User: Which surface of the UPF0342 protein YheA does this 67-residue minibinder cover?

Target: MAVNFYDVAYDLENALRGSEEFTRLKNLYDEVNADESAKRMFENFRDVQLRLQQKQMAGEEITQEEVTQAQKTVALVQQHEKISQLMEAEQRMSMLIGELNKIIMKPLEELYGSVEG

Starting binder: GPEELMERLEELARKTDKPKVQVLVTFAKAAYYDYLLFGGRVNPREAVEFMEKYLRAVLRDVEKELQ

The two are predicted to dock like this:
Amino acid sequence: MAVNFYDVAYDLENALRGSEEFTRLKNLYDEVNADESAKRMFENFRDVQLRLQQKQMAGEEITQEEVTQAQKTVALVQQHEKISQLMEAEQRMSMLIGELNKIIMKPLEELYGSVEG
Amino acid sequence: GPEELMERLEELARKTDKPKVQVLVTFAKAAYYDYLLFGGRVNPREAVEFMEKYLRAVLRDVEKELQ
């Protein structure tokens, strides 16, 4: 019987596309990106994220001034109704995808043992 | 692994109000959720290795602040 494995995979795709989690994420994503002020604010949050990540990977000190500016950025996005809802929706989708991956990998983890502990 | 490192970071963040710890863990969580959603698209092994290296660097800085 050909391609039953892929038929199941496409059923999963359809379920995800129709899910409340994806629908909410798409709507919030579209709303934030249609609002230039919100879009710029969220982009700035991501820019701070990248800059801090690069410094930490390089072993560079994160200064108190950088901490203070990053706190302001976090406060701005957390206080913004649509951005905070978008971030929550992204978290839920990320957790869902992570759990699906765990389910898919479980037979291999049981056979070879858990790679990540 | 990345999951265990993220859990440890969250535990440490819950035990303190120090601004540096809160900021670093907040941004680490954001990156971790991006990794969960997108991290396997190009090379799953490289994505895991990168996230683990990054979260260990975050943990180093958090533990240093908590000394």
């Amino acid at each position: 019987m050909a391609v039953n494995f892929y038929d199941v995979a496409y059923d999963l795709e359809n379920a995800l596309r129709g899910s409340e989690e994806f629908t909410r994420l798409k709507n919030l994503y579209d709303e934030v990106n249609a609002d230039e002020s919100a879009k710029r604010m969220f982009e700035n949050f991501r820019d701070v994220q990248l800059r801090l990540q690069q410094k930490q990977m390089a072993g560079e000190e994160i200064t108190q001034e950088e901490v203070t500016q990053a706190q302001k950025t976090v406060a701005l996005v957390q206080q913004h109704e649509k951005i905070s809802q978008l971030m929550e929706a992204e978290q839920r989708m990320s957790m869902l995808i992570g759990e699906l991956n765990k389910i898919i990998m479980k037979p291999l983890e049981e056979l070879y043992g858990s790679v990540e502990g | 692994g990345p999951e265990e490192l993220m859990e440890r970071l969250e535990e440490l963040a819950r035990k303190t109000d120090k601004p540096k710890v809160q900021v670093l863990v907040t941004f680490a969580k954001a990156a971790y959720y991006d990794y969960l959603l997108f991290g396997g698209r190009v090379n799953p092994r490289e994505a895991v290795e990168f996230m683990e290296k990054y979260l260990r660097a975050v943990l180093r800085d958090v533990e240093k602040e908590l000394q």

Expert: It covers a mostly helical surface, where the target's hydrophobic Phe45, Leu52, Met57 and Val74 lie among polar residues such as Arg46, Gln49, Gln56 and Ser94. The binder's second and third helices make most of the contacts. All structures and effects here come from a prediction model, and real binding may differ.

User: What do the binder mutations p.Tyr33Arg and p.Phe50His do?

Expert: Predicted binding is unchanged, so the start remains the working design. In helix 2, Arg33 gains a salt bridge to target Glu90 but loses contact with Met95 and approaches the like-charged Arg46. In helix 3, His50 keeps target Met57 but loses Gln53. Gains and losses may cancel.

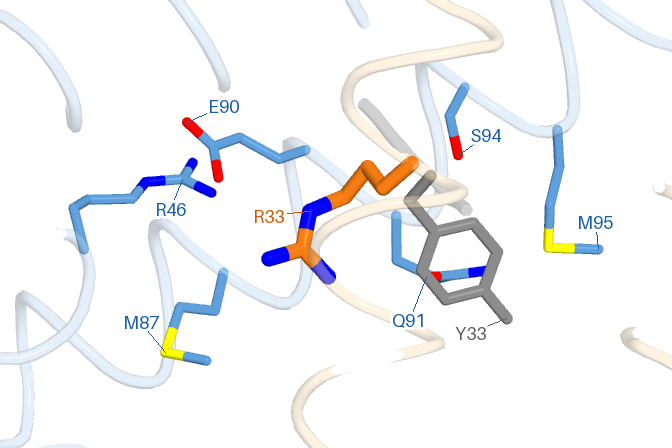
Binder p.Tyr33Arg, with the old side chain gray, the new one orange, and target residues including Arg46, Glu90 and Ser94 blue. Dashes in these pictures mark polar contacts in a single prediction; only those that persist from model to model count as bonds in the text.

User: And p.Pro2Met with p.Asp61Thr?

Expert: The pair is predicted to be neutral and is set aside. Position 2 loses only a faint contact with target Glu116. In helix 3, Thr61 gains a hydrogen bond to target Gln56, while binder Lys20 and Arg60 lose theirs to the target backbone.

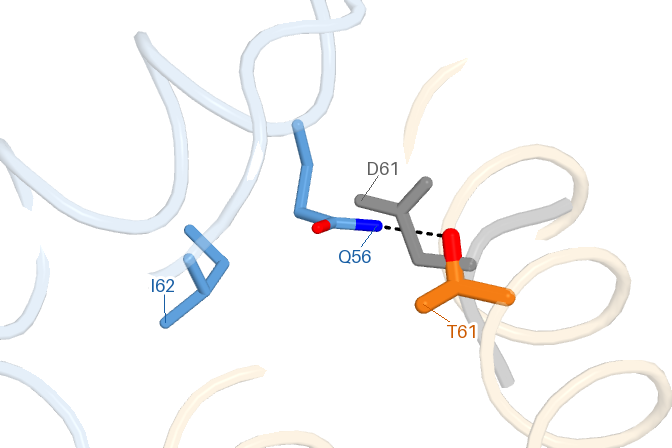
Binder p.Asp61Thr beside target Gln56 and Ile62.

User: What about p.Glu4Lys?

Expert: Predicted binding stays level. In helix 1, Glu4 only grazes target Glu116 and Lys4 makes no lasting contact, so charge here seems unimportant.

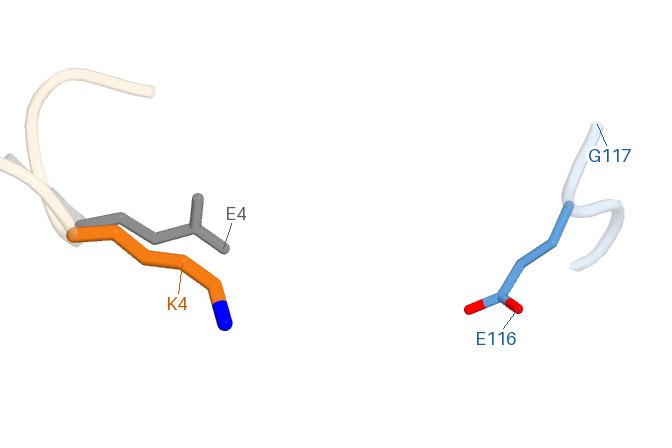
Binder p.Glu4Lys with target Glu116 and Gly117.

User: How do p.Pro2Ala and p.Leu36Met fare?

Expert: This step is also predicted to be neutral. Ala2 has no stable target partner, and Met36 in helix 2 rests against target Ser94 as leucine does.

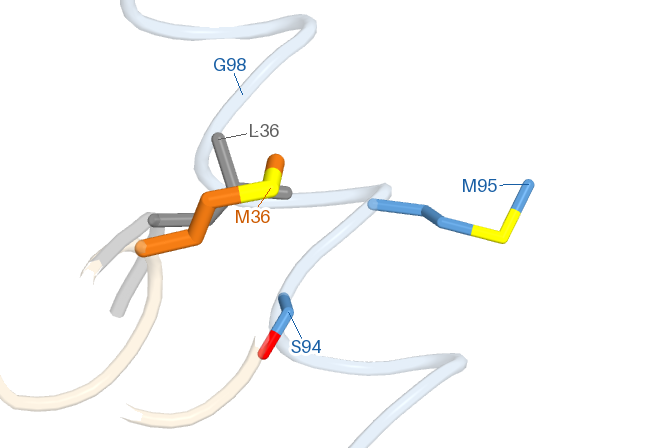
Binder p.Leu36Met near target Ser94, Met95 and Gly98.

User: And p.Glu3Val?

Expert: The design is predicted to bind about as well. Helix 1 loses its salt bridge to target Lys102, which suggests that this pairing contributes little.

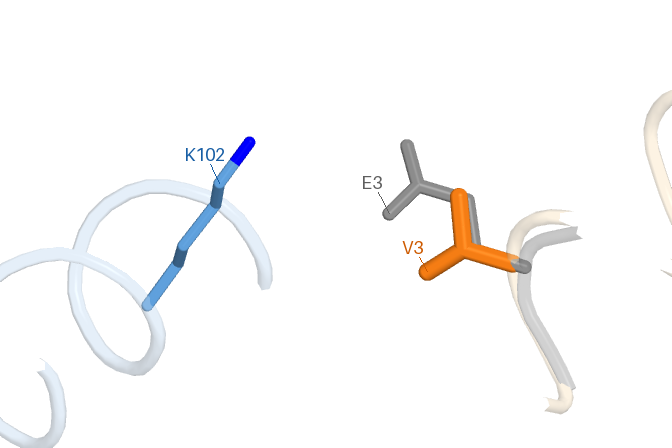
Binder p.Glu3Val with target Lys102.

User: What happens with p.Val23Pro?

Expert: It is predicted to be deleterious. Val23 sits against target Ala70 and Gln71, whereas the proline variant cannot be placed reliably on the target. Proline lacks a backbone amide hydrogen and may distort helix 2.

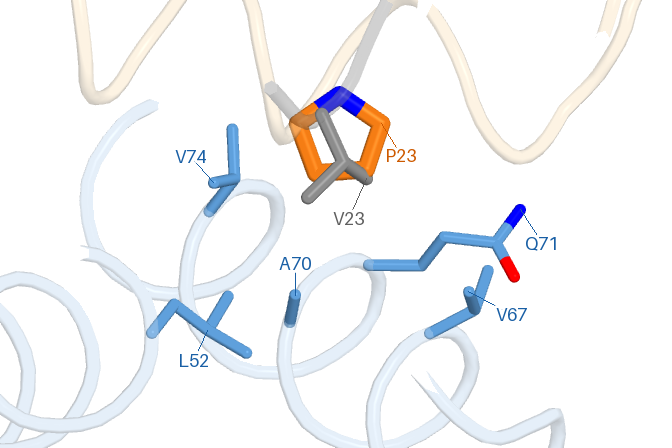
Binder p.Val23Pro with target Val67, Ala70 and Gln71.

User: And p.Val23Ile with p.Lys53Arg?

Expert: Predicted binding is unchanged, leaving the start as the working design. Ile23 keeps valine's contacts and also reaches target Val67, while Arg53 in helix 3 lies against target Met57 as lysine does. Both mutations preserve the local chemistry.

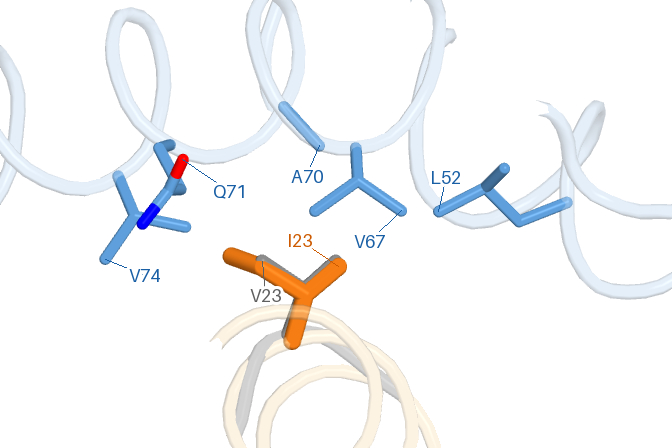
Binder p.Val23Ile with target Val67, Ala70 and Gln71.

User: What does p.Ala31Asn do?

Expert: Predicted binding is improved, and this becomes the working design. Alanine in helix 2 scarcely reaches target Gln49 and Gln53, while asparagine packs against and hydrogen-bonds to both. Amides both donate and accept hydrogen bonds, which probably suits this glutamine-rich patch and outweighs binder Arg60 losing its bond to the target backbone.

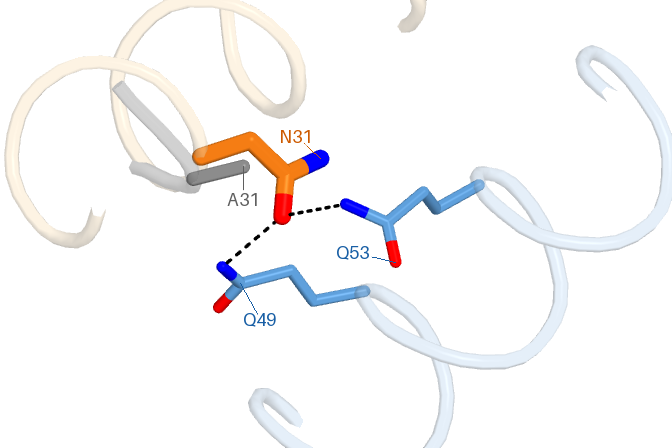
Binder p.Ala31Asn beside target Gln49 and Gln53.

User: How about p.Leu36Tyr with p.Tyr54Ile?

Expert: This variant is predicted to bind worse. Tyr36 still meets target Ser94, but Ile54 in helix 3 loses tyrosine's contact with target Gln56, and binder Asp61 loses a hydrogen bond to that same residue. Poorer coverage there may be responsible, though neither mutation appears alone.

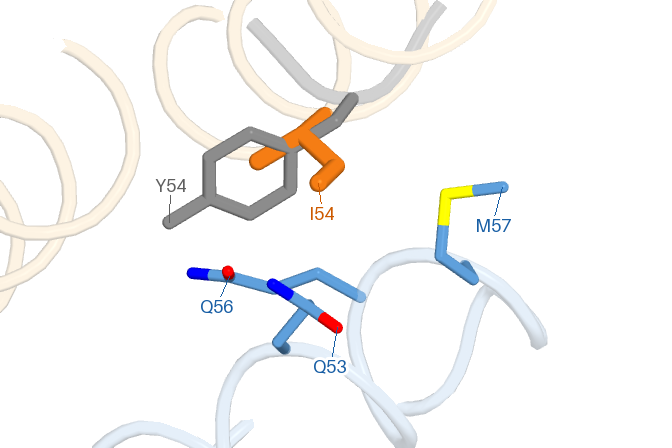
Binder p.Tyr54Ile with target Gln53, Gln56 and Met57.

User: And p.Gly40Tyr?

Expert: It is predicted to be neutral and is not kept. The loop glycine has no lasting target contact, and tyrosine only brushes target Ile97. Binder Pro19 also loses its packing against target Gln71.

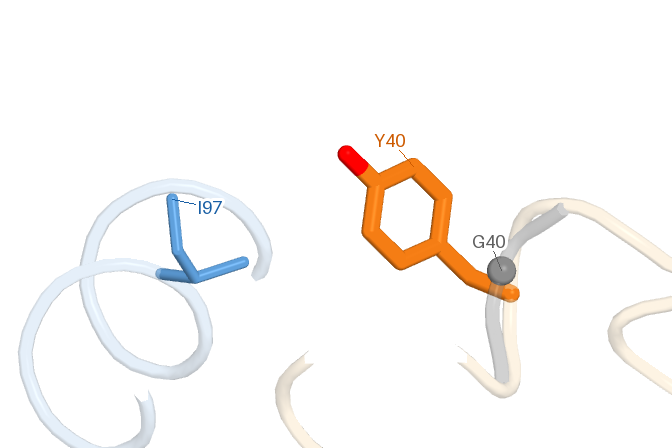
Binder p.Gly40Tyr near target Ile97.

User: What comes of p.Asp34Tyr with p.Lys53Asn?

Expert: Predicted binding is reduced. Asp34 in helix 2 forms a salt bridge with target Arg46 and a hydrogen bond with Gln49. Tyrosine still packs against and hydrogen-bonds to Arg46, but offers no opposite charge. The shorter Asn53 hardly reaches target Met57, so either loss could matter.

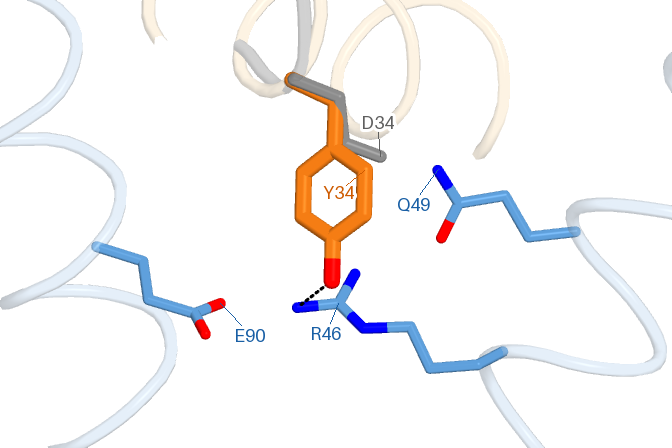
Binder p.Asp34Tyr with target Arg46, Gln49 and Glu90.

User: And p.Leu24Asn?

Expert: The mutation is predicted to be deleterious. This helix 2 position trades packing against target Ile62 for a hydrogen bond to Gln56, which apparently cannot replace the hydrophobic contact.

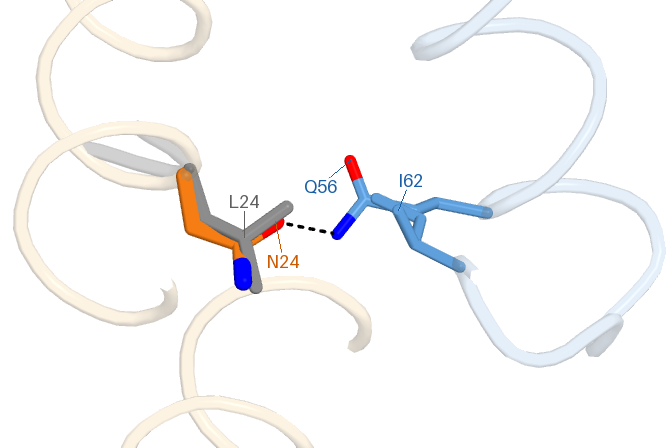
Binder p.Leu24Asn beside target Gln56 and Ile62.

User: What about p.Pro19Tyr and p.Phe50Val?

Expert: Together they reduce predicted binding. Pro19, early in helix 2, rests on target Gln71, which tyrosine only skims. Val50 gives up most of phenylalanine's contact with target Gln53 and Met57, and binder Asn31 loses its hydrogen bond to Gln53. Looser packing at either site could explain this.

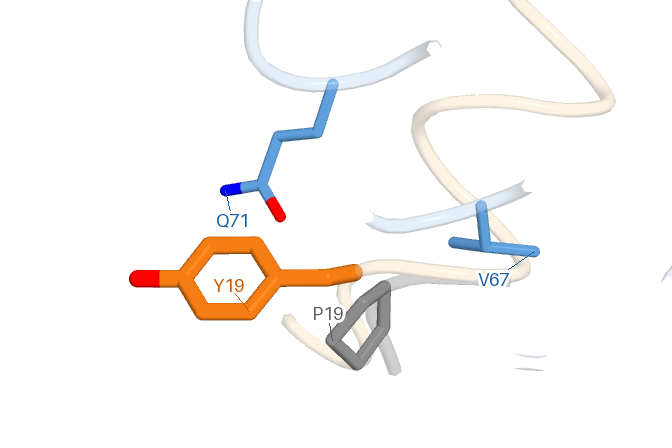
Binder p.Pro19Tyr near target Val67 and Gln71.

User: And p.Ala30Lys with p.Tyr54Ala?

Expert: This design is predicted to bind worse. Lys30 in helix 2 keeps alanine's contacts with target Phe45 and Gln49 and adds a salt bridge to Glu90, but approaches the positive Arg46. Ala54 loses tyrosine's packing across target Gln53, Gln56 and Met57. Both steps that remove this ring lower predicted binding, although each carries a second mutation.

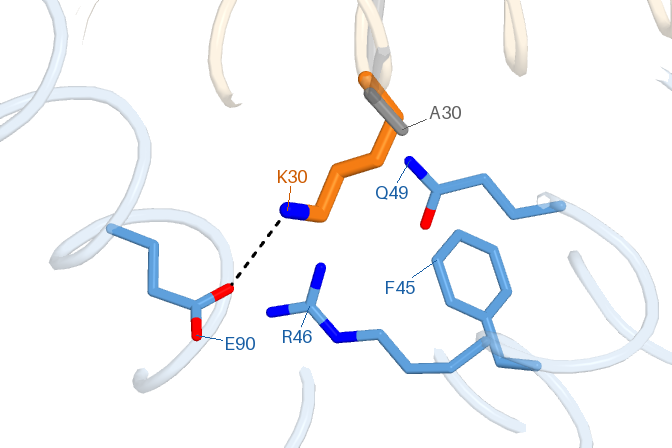
Binder p.Ala30Lys with target Phe45, Arg46, Gln49 and Glu90.

User: How do p.Leu37Arg and p.Asp61Thr fare?

Expert: They are predicted to be beneficial, and both enter the working design. Leu37 in helix 2 contacts target Ser94 and Ile97. Arginine instead lies along target Glu90, Met93 and Ser94, hydrogen-bonding to Ser94 and the Glu90 backbone despite the nearby Arg46. Thr61 keeps aspartate's hydrogen bond to target Gln56, which gains contacts from binder Ala57 and Val58. Thr61 also belongs to an earlier neutral pair, which points toward Arg37 without isolating it.

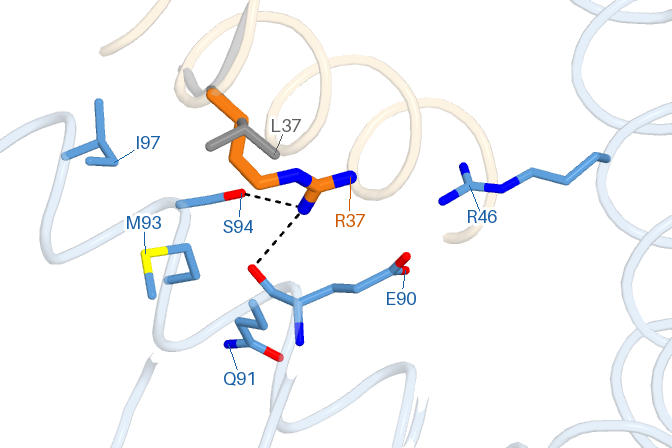
Binder p.Leu37Arg with target Arg46, Glu90, Met93 and Ser94.

User: And p.Gly40Tyr with p.Val42Gly?

Expert: Predicted binding is greatly improved, and both loop mutations are kept. Unlike glycine, Tyr40 packs against target Asn101, while position 42 has no lasting target contact before or after. Since p.Gly40Tyr alone is neutral in an earlier design, flexible Gly42 may help the ring settle, but the contacts do not explain the size of the gain.

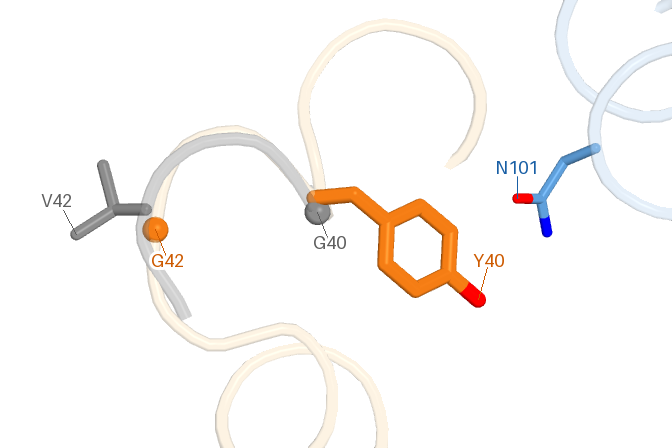
Binder p.Gly40Tyr and p.Val42Gly with target Asn101.

User: Which design is best overall?

Expert: The one carrying p.Ala31Asn, p.Leu37Arg, p.Gly40Tyr, p.Val42Gly and p.Asp61Thr. It is predicted to bind far better than the start, with a confidently modelled interface.

Final binder: GPEELMERLEELARKTDKPKVQVLVTFAKANYYDYLRFGYRGNPREAVEFMEKYLRAVLRTVEKELQ

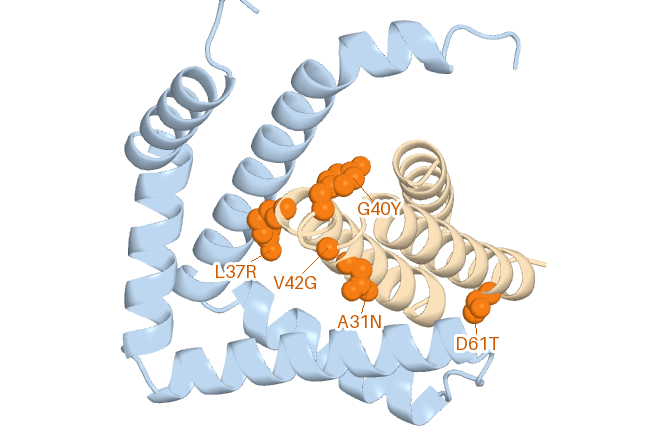
The final complex, with the target pale blue, the binder pale orange, and side chains that differ from the start as orange spheres.

User: What does this target want from a binder?

Expert: The predictions favor a hydrophobic center with matched polar contacts around it. Binder Phe27, never varied, covers target Phe45, Val48, Leu52 and Val74. Nearby, the binder appears to want valine or isoleucine at 23 and leucine at 24, with rings at 50 and 54 against target Met57.

On the polar side, they favor binder Asn31 for target Gln49 and Gln53, and acidic Asp34 for target Arg46. Two binder pairs are supported as combinations: Arg37 with Thr61, bonding to target Ser94 and Gln56 respectively, and Tyr40 with Gly42, placing a ring on target Asn101.

Helix 1 tolerates the mutations tried at positions 2 to 4. The predictions argue against proline at 23 and asparagine at 24 and, less certainly because the mutations come in pairs, against removing the charge at 34 or the rings at 50 and 54.